A tryptophan lay on a strand of the protein TusC, amid a surface rich in aspartate and glutamate. It offered a broad aromatic face within an acidic site, and it was this site that a nanobody was designed to engage.

TusC sequence: MKRIAFVFSTVPHGTAAGREGLDALLATSALTDELAVFFIADGVFQLLPGQKPDAVLARDYIATFKLLDLYDIEQCWVCAASLRERGLDPQTPFVVEATPLEADALRRELANYDVILRF

Starting nanobody sequence: QVQLQESGGGLVQAGGSLRLSCAASGSVSVSGKVTWYRQAPGKQREWVATMYKKGKTKYASSVEGRFTLSRDNAKNTVYLQMNSLKPEDTAVYYCNLWYDYRNYWGQGTQVTVSS

The two are predicted to dock like this:
Amino acid sequence: MKRIAFVFSTVPHGTAAGREGLDALLATSALTDELAVFFIADGVFQLLPGQKPDAVLARDYIATFKLLDLYDIEQCWVCAASLRERGLDPQTPFVVEATPLEADALRRELANYDVILRF
Amino acid sequence: QVQLQESGGGLVQAGGSLRLSCAASGSVSVSGKVTWYRQAPGKQREWVATMYKKGKTKYASSVEGRFTLSRDNAKNTVYLQMNSLKPEDTAVYYCNLWYDYRNYWGQGTQVTVSS
Repeated sequence: MKRIAFVFSTVPHGTAAGREGLDALLATSALTDELAVFFIADGVFQLLPGQKPDAVLARDYIATFKLLDLYDIEQCWVCAASLRERGLDPQTPFVVEATPLEADALRRELANYDVILRF
Repeated sequence: QVQLQESGGGLVQAGGSLRLSCAASGSVSVSGKVTWYRQAPGKQREWVATMYKKGKTKYASSVEGRFTLSRDNAKNTVYLQMNSLKPEDTAVYYCNLWYDYRNYWGQGTQVTVSS
């Protein structure tokens, strides 16, 4: 059984990577429960509520992360160091509840996965 | 007003056991996602264990096999049973509850494991 980590590491706008990652995550969740979501580096901004959509070509895909609860995707982790570097409080009301991990614990948790998909 | 309260900490010898409680009151229910963290002096707070809304549990590698989560909905309480305690488990233990899109924290309970 392949265990799959979805790693979001880029800002929520300026590229389609976040939306493509979310779409892949939701599609994969229909095939396996052995998956987890990780937010690191600039990807932590994808957790913030109230994001304004980019101009004409973007849509508010951040609100779509709320679908994770509907699809029973419960394992969501966020890099605590990345939050602190960006001045974000781990108690900020994120659109998805994500458990903060320090860098060494995050690396250990990632090591549990056979496939790492980055977005 | 206190909506989340930890209890059950104390001093114990290595190899011993303690059971921590995280009790919710008011309109707050432990049916949400309940997470235990711990923080030793001079260290960053670290994740210990999580009970998810649907009852799945997950543990940090340092405590897996020794710590067990359980939930009593009638008492609106989550328990962390800590067995085979080691001096490295010494810390203030904090309960966090994610419920209705809000985080709730208790004040913490001290666990001290002597060798």

Every structure and every reported effect on binding came from computation rather than experiment. Residues are numbered sequentially along each chain, not by an antibody scheme. All mutations were in the nanobody, and each mutant was built from and compared with the current lead, initially the starting design.

## K33→N + Y52→R

In CDR1, K33 lay against target E97 and hydrogen-bonded to T99, while Y52 in CDR2 rested on target E74 and Q75. With both replaced, predicted affinity fell sharply. No reliable binding geometry emerged. Losing the lysine's reach, the aromatic ring or both may have been responsible.

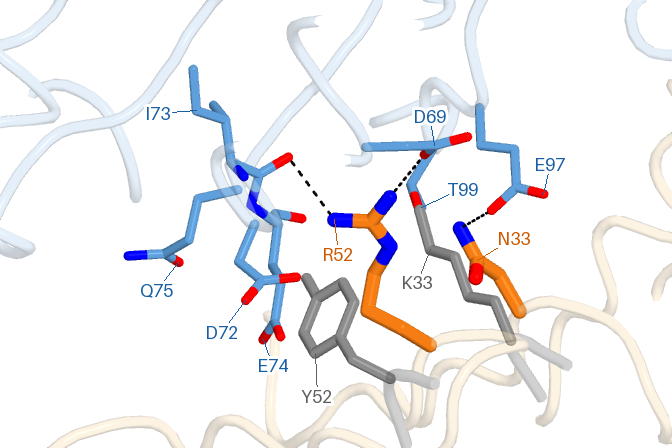
Y52→R and K33→N near target E74, Q75, E97 and T99, with old side chains gray, new ones orange and target residues blue. The close-ups each come from a single predicted structure, whose polar contacts are dashed; the description keeps to bonds found in a majority of the models.

## Y52→H + Y101→F

Y52 was exchanged for a smaller, more polar ring, and Y101 in CDR3, which had no stable target contact, lost its hydroxyl. There was reason to expect weaker binding. The complex could not be modelled with confidence, possibly because histidine covered target E74 and Q75 less well.

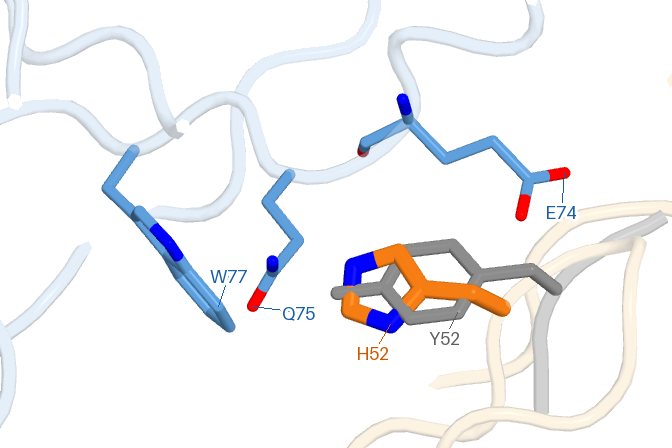
Y52→H beside target E74, Q75 and W77.

## T50→S + N103→E

T50 in CDR2 only grazed target T99, and N103 in CDR3 had no lasting partner. The predicted outcome was a large loss of affinity. The binder's placement became uncertain, which the sparse original contacts did not explain, although an added carboxylate might have been repelled by the acidic surface.

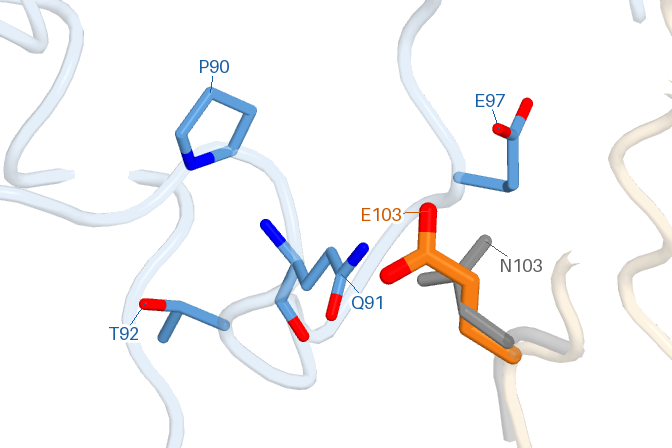
N103→E, laid onto the earlier design's pose, near target Q91, T92 and E97.

## Y52→D + K56→R

This mutant replaced the ring on target E74 and Q75 with an acid and altered K56, a CDR2 residue that brushed Q75. Its modelled interaction was weaker than the current lead's. No dependable pose was found; aspartate plausibly both removed packing and brought like charge toward target E74.

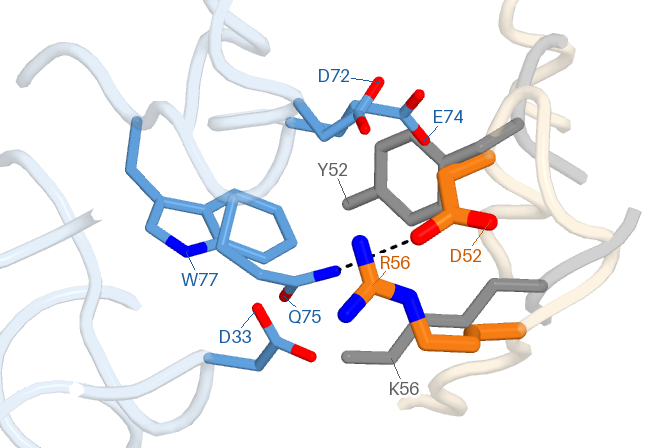
Y52→D and K56→R near target D72, E74 and Q75.

## K33→R + N103→P

K33, the partner of target E97 and T99, stayed basic, while the unengaged N103 became proline. Predicted affinity held about steady. R33 kept both contacts and added hydrogen bonds to the backbone of target C76 and E97, and P103 found no partner. A long cation seemed sufficient at position 33, and the mutant was not retained.

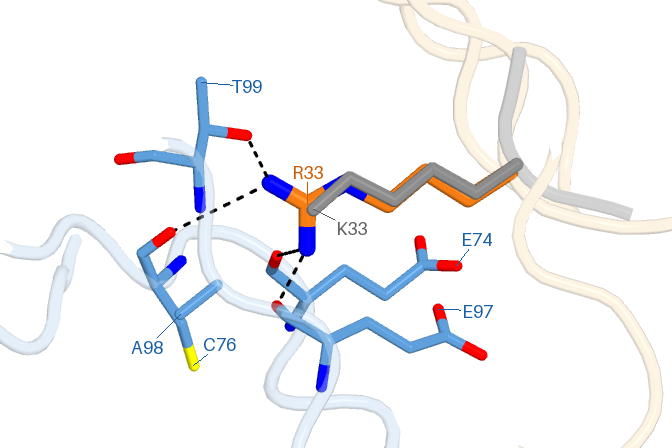
K33→R among target C76, E97 and T99.

## Y52→D + K53→A

The change to Y52 was repeated alongside truncation of K53, which formed a salt bridge with target D69. Binding was expected to be much weaker. The model gave no trustworthy complex, perhaps because CDR2 had gained an acid and lost a base opposite an acidic loop.

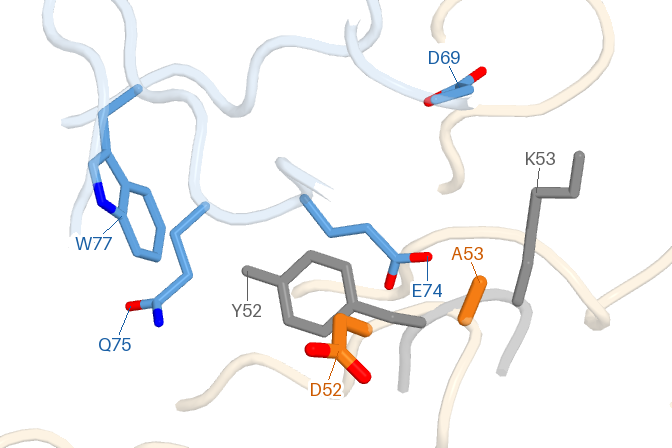
Y52→D and K53→A near target D69, E74 and Q75.

## T35→V + Y52→F

Both T35, a CDR1 residue with no steady target contact, and Y52, on target E74 and Q75, lost a hydroxyl. The prediction was a gain of affinity, and this mutant became the current lead.

F52 kept those contacts and also reached target W77, while V35 grazed T99. Binder K33 traded its hydrogen bond to target T99 for one to the E74 backbone. Binder K58 bonded to target Y113 and binder Y101 met target D69, although binder Q44 left target E102. A less polar surface may have seated better against the strand, but neither mutation was tested alone.

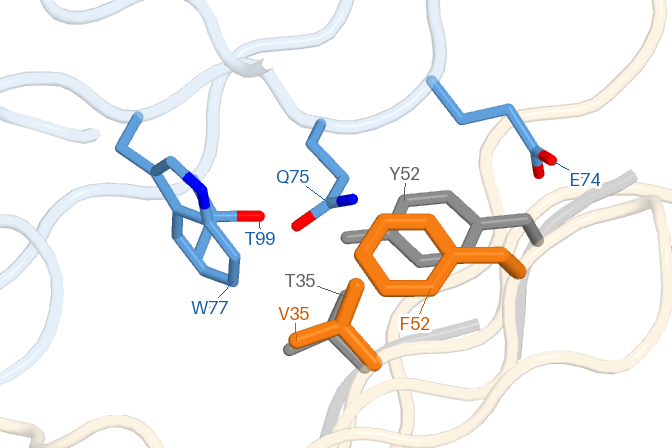
Y52→F and T35→V facing target E74, Q75, W77 and T99.

## F52→Y + K54→L

F52, packed on target E74, Q75 and W77, reverted to tyrosine. K54 had lain against target D72 and E74, with a backbone hydrogen bond to the latter. The modelled interaction was far weaker than the current lead's, and no pose was convincing. Since the starting design accommodated tyrosine, leucine between two target acids was the likelier cause.

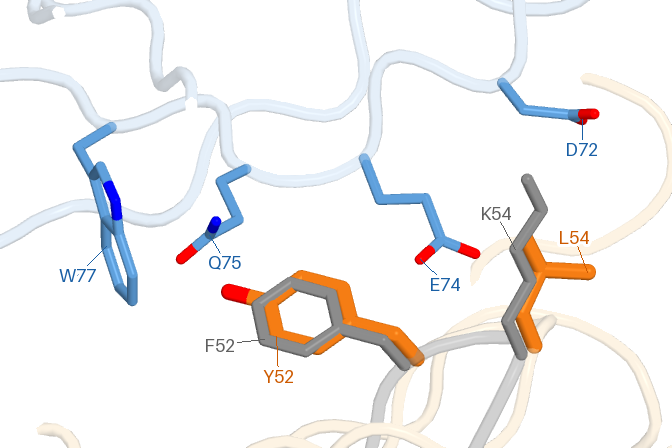
F52→Y and K54→L near target D72, E74, Q75 and W77.

## R102→Q + N103→Y

Neither of these CDR3 residues had held a steady contact with TusC. With both mutated, predicted affinity rose, and the pair was carried forward.

Q102 remained unengaged, but Y103 packed on target P93, F94 and E97 and hydrogen-bonded to the backbone of V96 and A98. Binder K33 also gained a salt bridge with target E97. Tyrosine probably suited this loop by offering both a ring and a polar tip, though a contribution from Q102 could not be excluded.

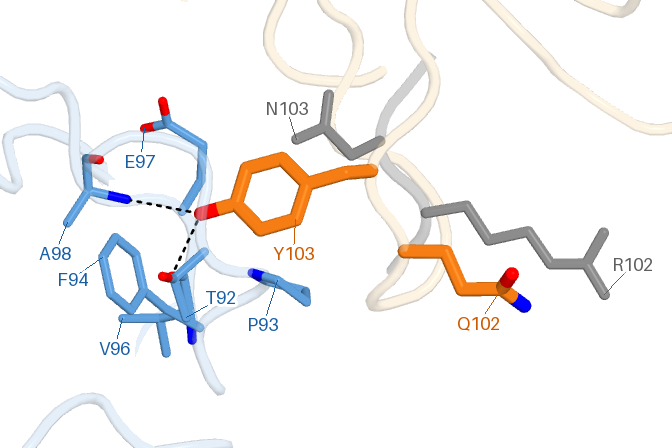
N103→Y and R102→Q beside target P93, F94, V96, E97 and A98.

## K53→L + Y103→F

K53 now made a backbone hydrogen bond to target E74, and Y103 held the loop from P93 to A98. There was reason to expect much weaker binding from this mutant. L53 kept its bond and packed on target E74, but binder K54 lost its own bond there. F103 retained only target P93 and E97. The missing charge and the missing hydroxyl could each have contributed.

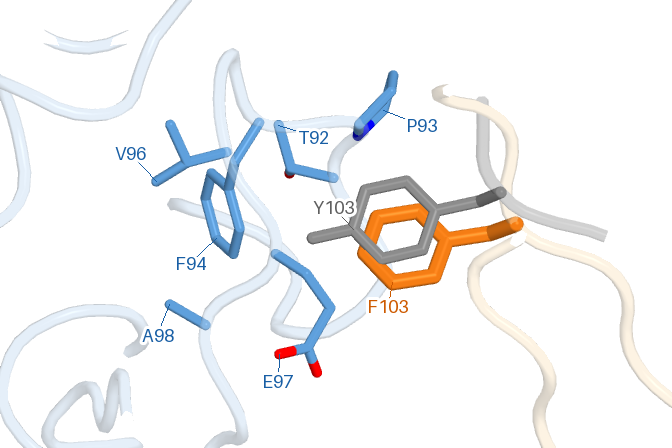
Y103→F near target P93, F94, V96, E97 and A98.

## K53→N + Y103→F

The same tyrosine mutation was paired with a polar replacement for K53, next to target E74. The predicted outcome was a large loss of affinity. N53 preserved the backbone bond, yet F103 touched only target E97, and binder Y37, K54 and W98 each lost a contact. Both phenylalanine mutants also lacked K53, so the hydroxyl's importance remained an inference.

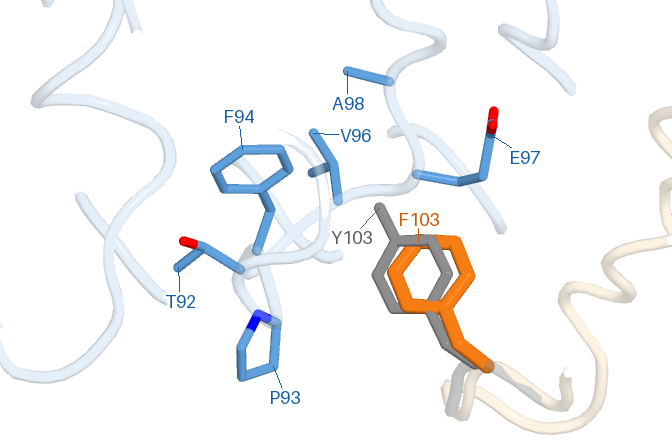
Y103→F in the N53 mutant, near target P93, V96 and E97.

## W98→F + Y103→D

W98 in CDR3 hydrogen-bonded to target D69 and packed on V95, V96 and E97, beside the loop covered by binder Y103. Replacing both gave a far weaker computed interaction, with no reliable geometry. Phenylalanine lacked the indole's hydrogen-bond donor, and aspartate probably exchanged useful packing for repulsion near target E97.

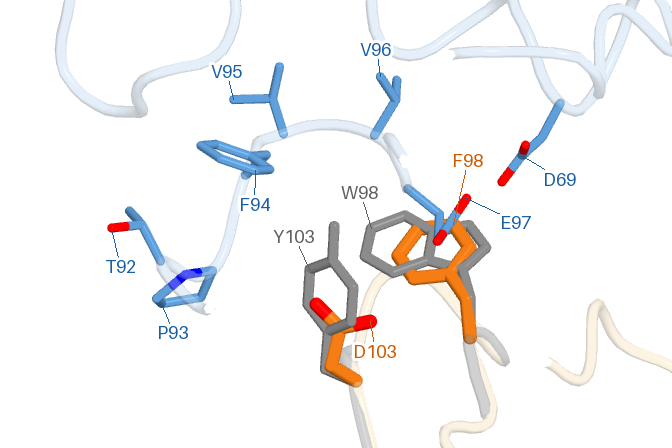
W98→F and Y103→D, laid onto the earlier design's pose, near target D69, P93, V95, V96 and E97.

## N96→S + Y101→H

Binder N96 made only glancing contact with target E97, while binder Y101 lay on target K66 and D69. Predicted affinity rose, making this mutant the current lead.

S96 had no steady partner, whereas H101 both packed on and hydrogen-bonded to target D69. Binder W98 also packed on D69 and binder K53 formed a salt bridge with target D72, although binder Y103 lost its bond to target V96. A compact donor may have suited the aspartate, but the two mutations were not separated.

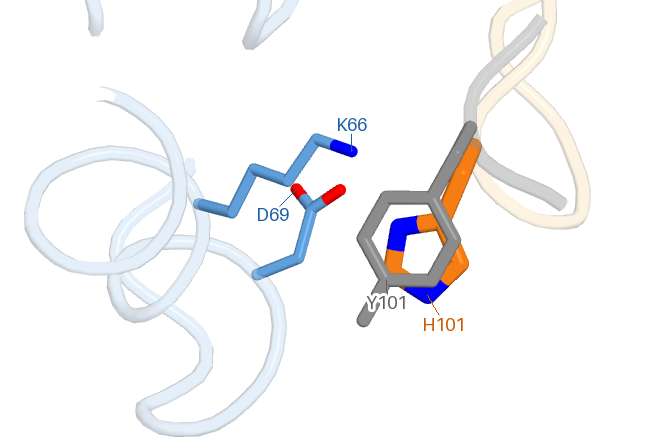
Y101→H beside target K66 and D69.

## K53→M + K58→F

K53 engaged target D72 and E74. K58, also in CDR2, formed a salt bridge with target E109 and hydrogen bonds with Q75 and Y113. Much weaker binding was expected of this mutant, which could not be placed confidently. Neither nonpolar side chain could have supplied the lost ion pairs.

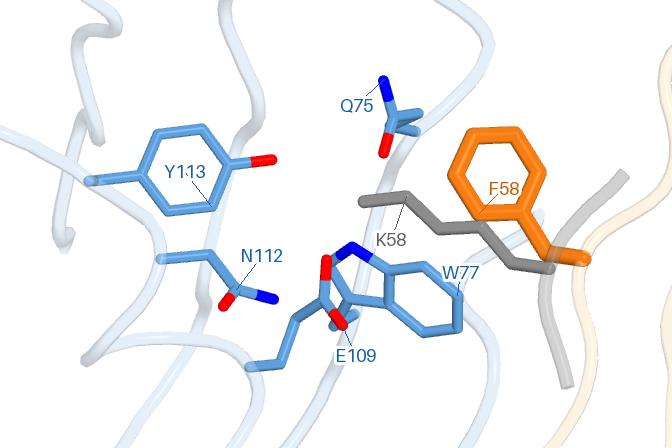
K58→F near target Q75, W77, E109 and Y113.

## K33→T + F52→D

K33 linked target E97 and the E74 backbone, and F52 covered target E74, Q75 and W77. The prediction was a large loss of affinity. No credible pose remained, presumably because threonine was short and neutral, and aspartate was a poor substitute for a ring beside a glutamate.

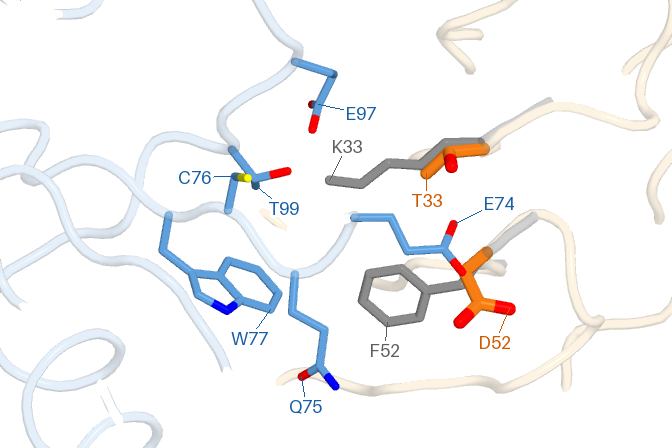
K33→T and F52→D, laid onto the earlier design's pose, near target E74, W77 and E97.

## K33→R + K58→R

Both lysines, the partners of target E97 and E109 respectively, were replaced without changing charge. The modelled interaction was far weaker than the current lead's.

Both salt bridges survived, but R58 lost the hydrogen bonds to target Q75 and Y113 and lay on W77, while binder Y37 left target T99. Because R33 had been tolerated in an earlier background, position 58 was the more likely source, suggesting that charge alone was insufficient there.

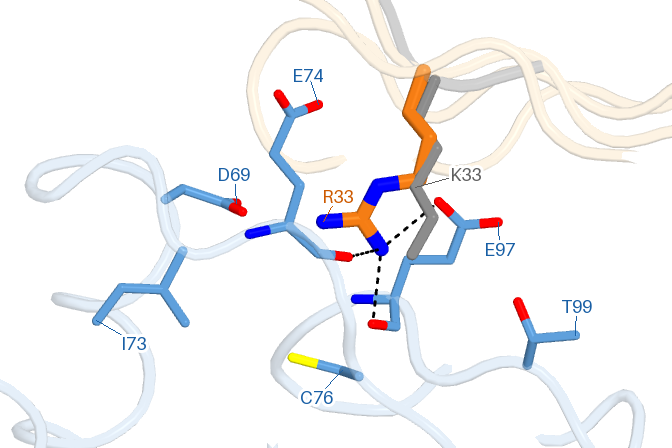
K33→R near target E74, C76, E97 and T99.

## The final design and its site

The best design carried T35→V + Y52→F + N96→S + Y101→H + R102→Q + N103→Y. Its interface was modelled with confidence, and its predicted binding was far stronger than that of the starting design.

Final nanobody sequence: QVQLQESGGGLVQAGGSLRLSCAASGSVSVSGKVVWYRQAPGKQREWVATMFKKGKTKYASSVEGRFTLSRDNAKNTVYLQMNSLKPEDTAVYYCSLWYDHQYYWGQGTQVTVSS

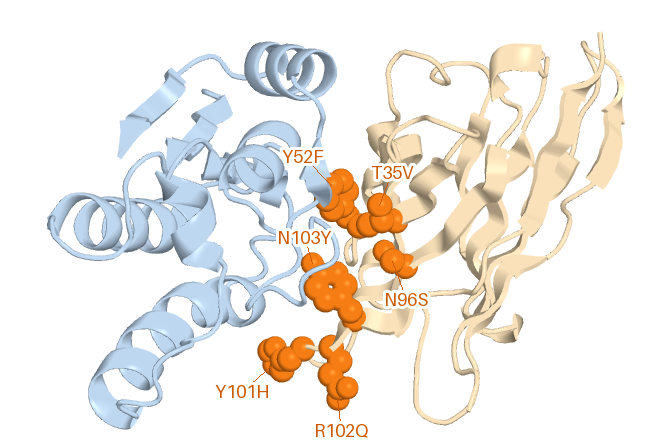
The final complex, with TusC pale blue, the nanobody pale orange and side chains that differ from the start as orange spheres.

The predictions favored cations facing the target's acids: binder K33 at E97, K53 and K54 at D72 and E74, and K58 at E109, where lysine also reached target Q75 and Y113. They favored aromatic packing between these charges, with binder F52 on target Q75 and W77, binder Y103 on target P93 and E97, and the unmutated framework residues Y37 and W47 over target W77 and T99 to L101. Binder W98 and H101 supplied hydrogen bonds to target D69.

The predictions disfavored acids at binder positions 52 and 103, short neutral residues at 33, neutral replacements for the CDR2 lysines at 53, 54 and 58, and probably arginine at 58 or phenylalanine at 103. Because mutations always came in pairs, each of these preferences remained an inference.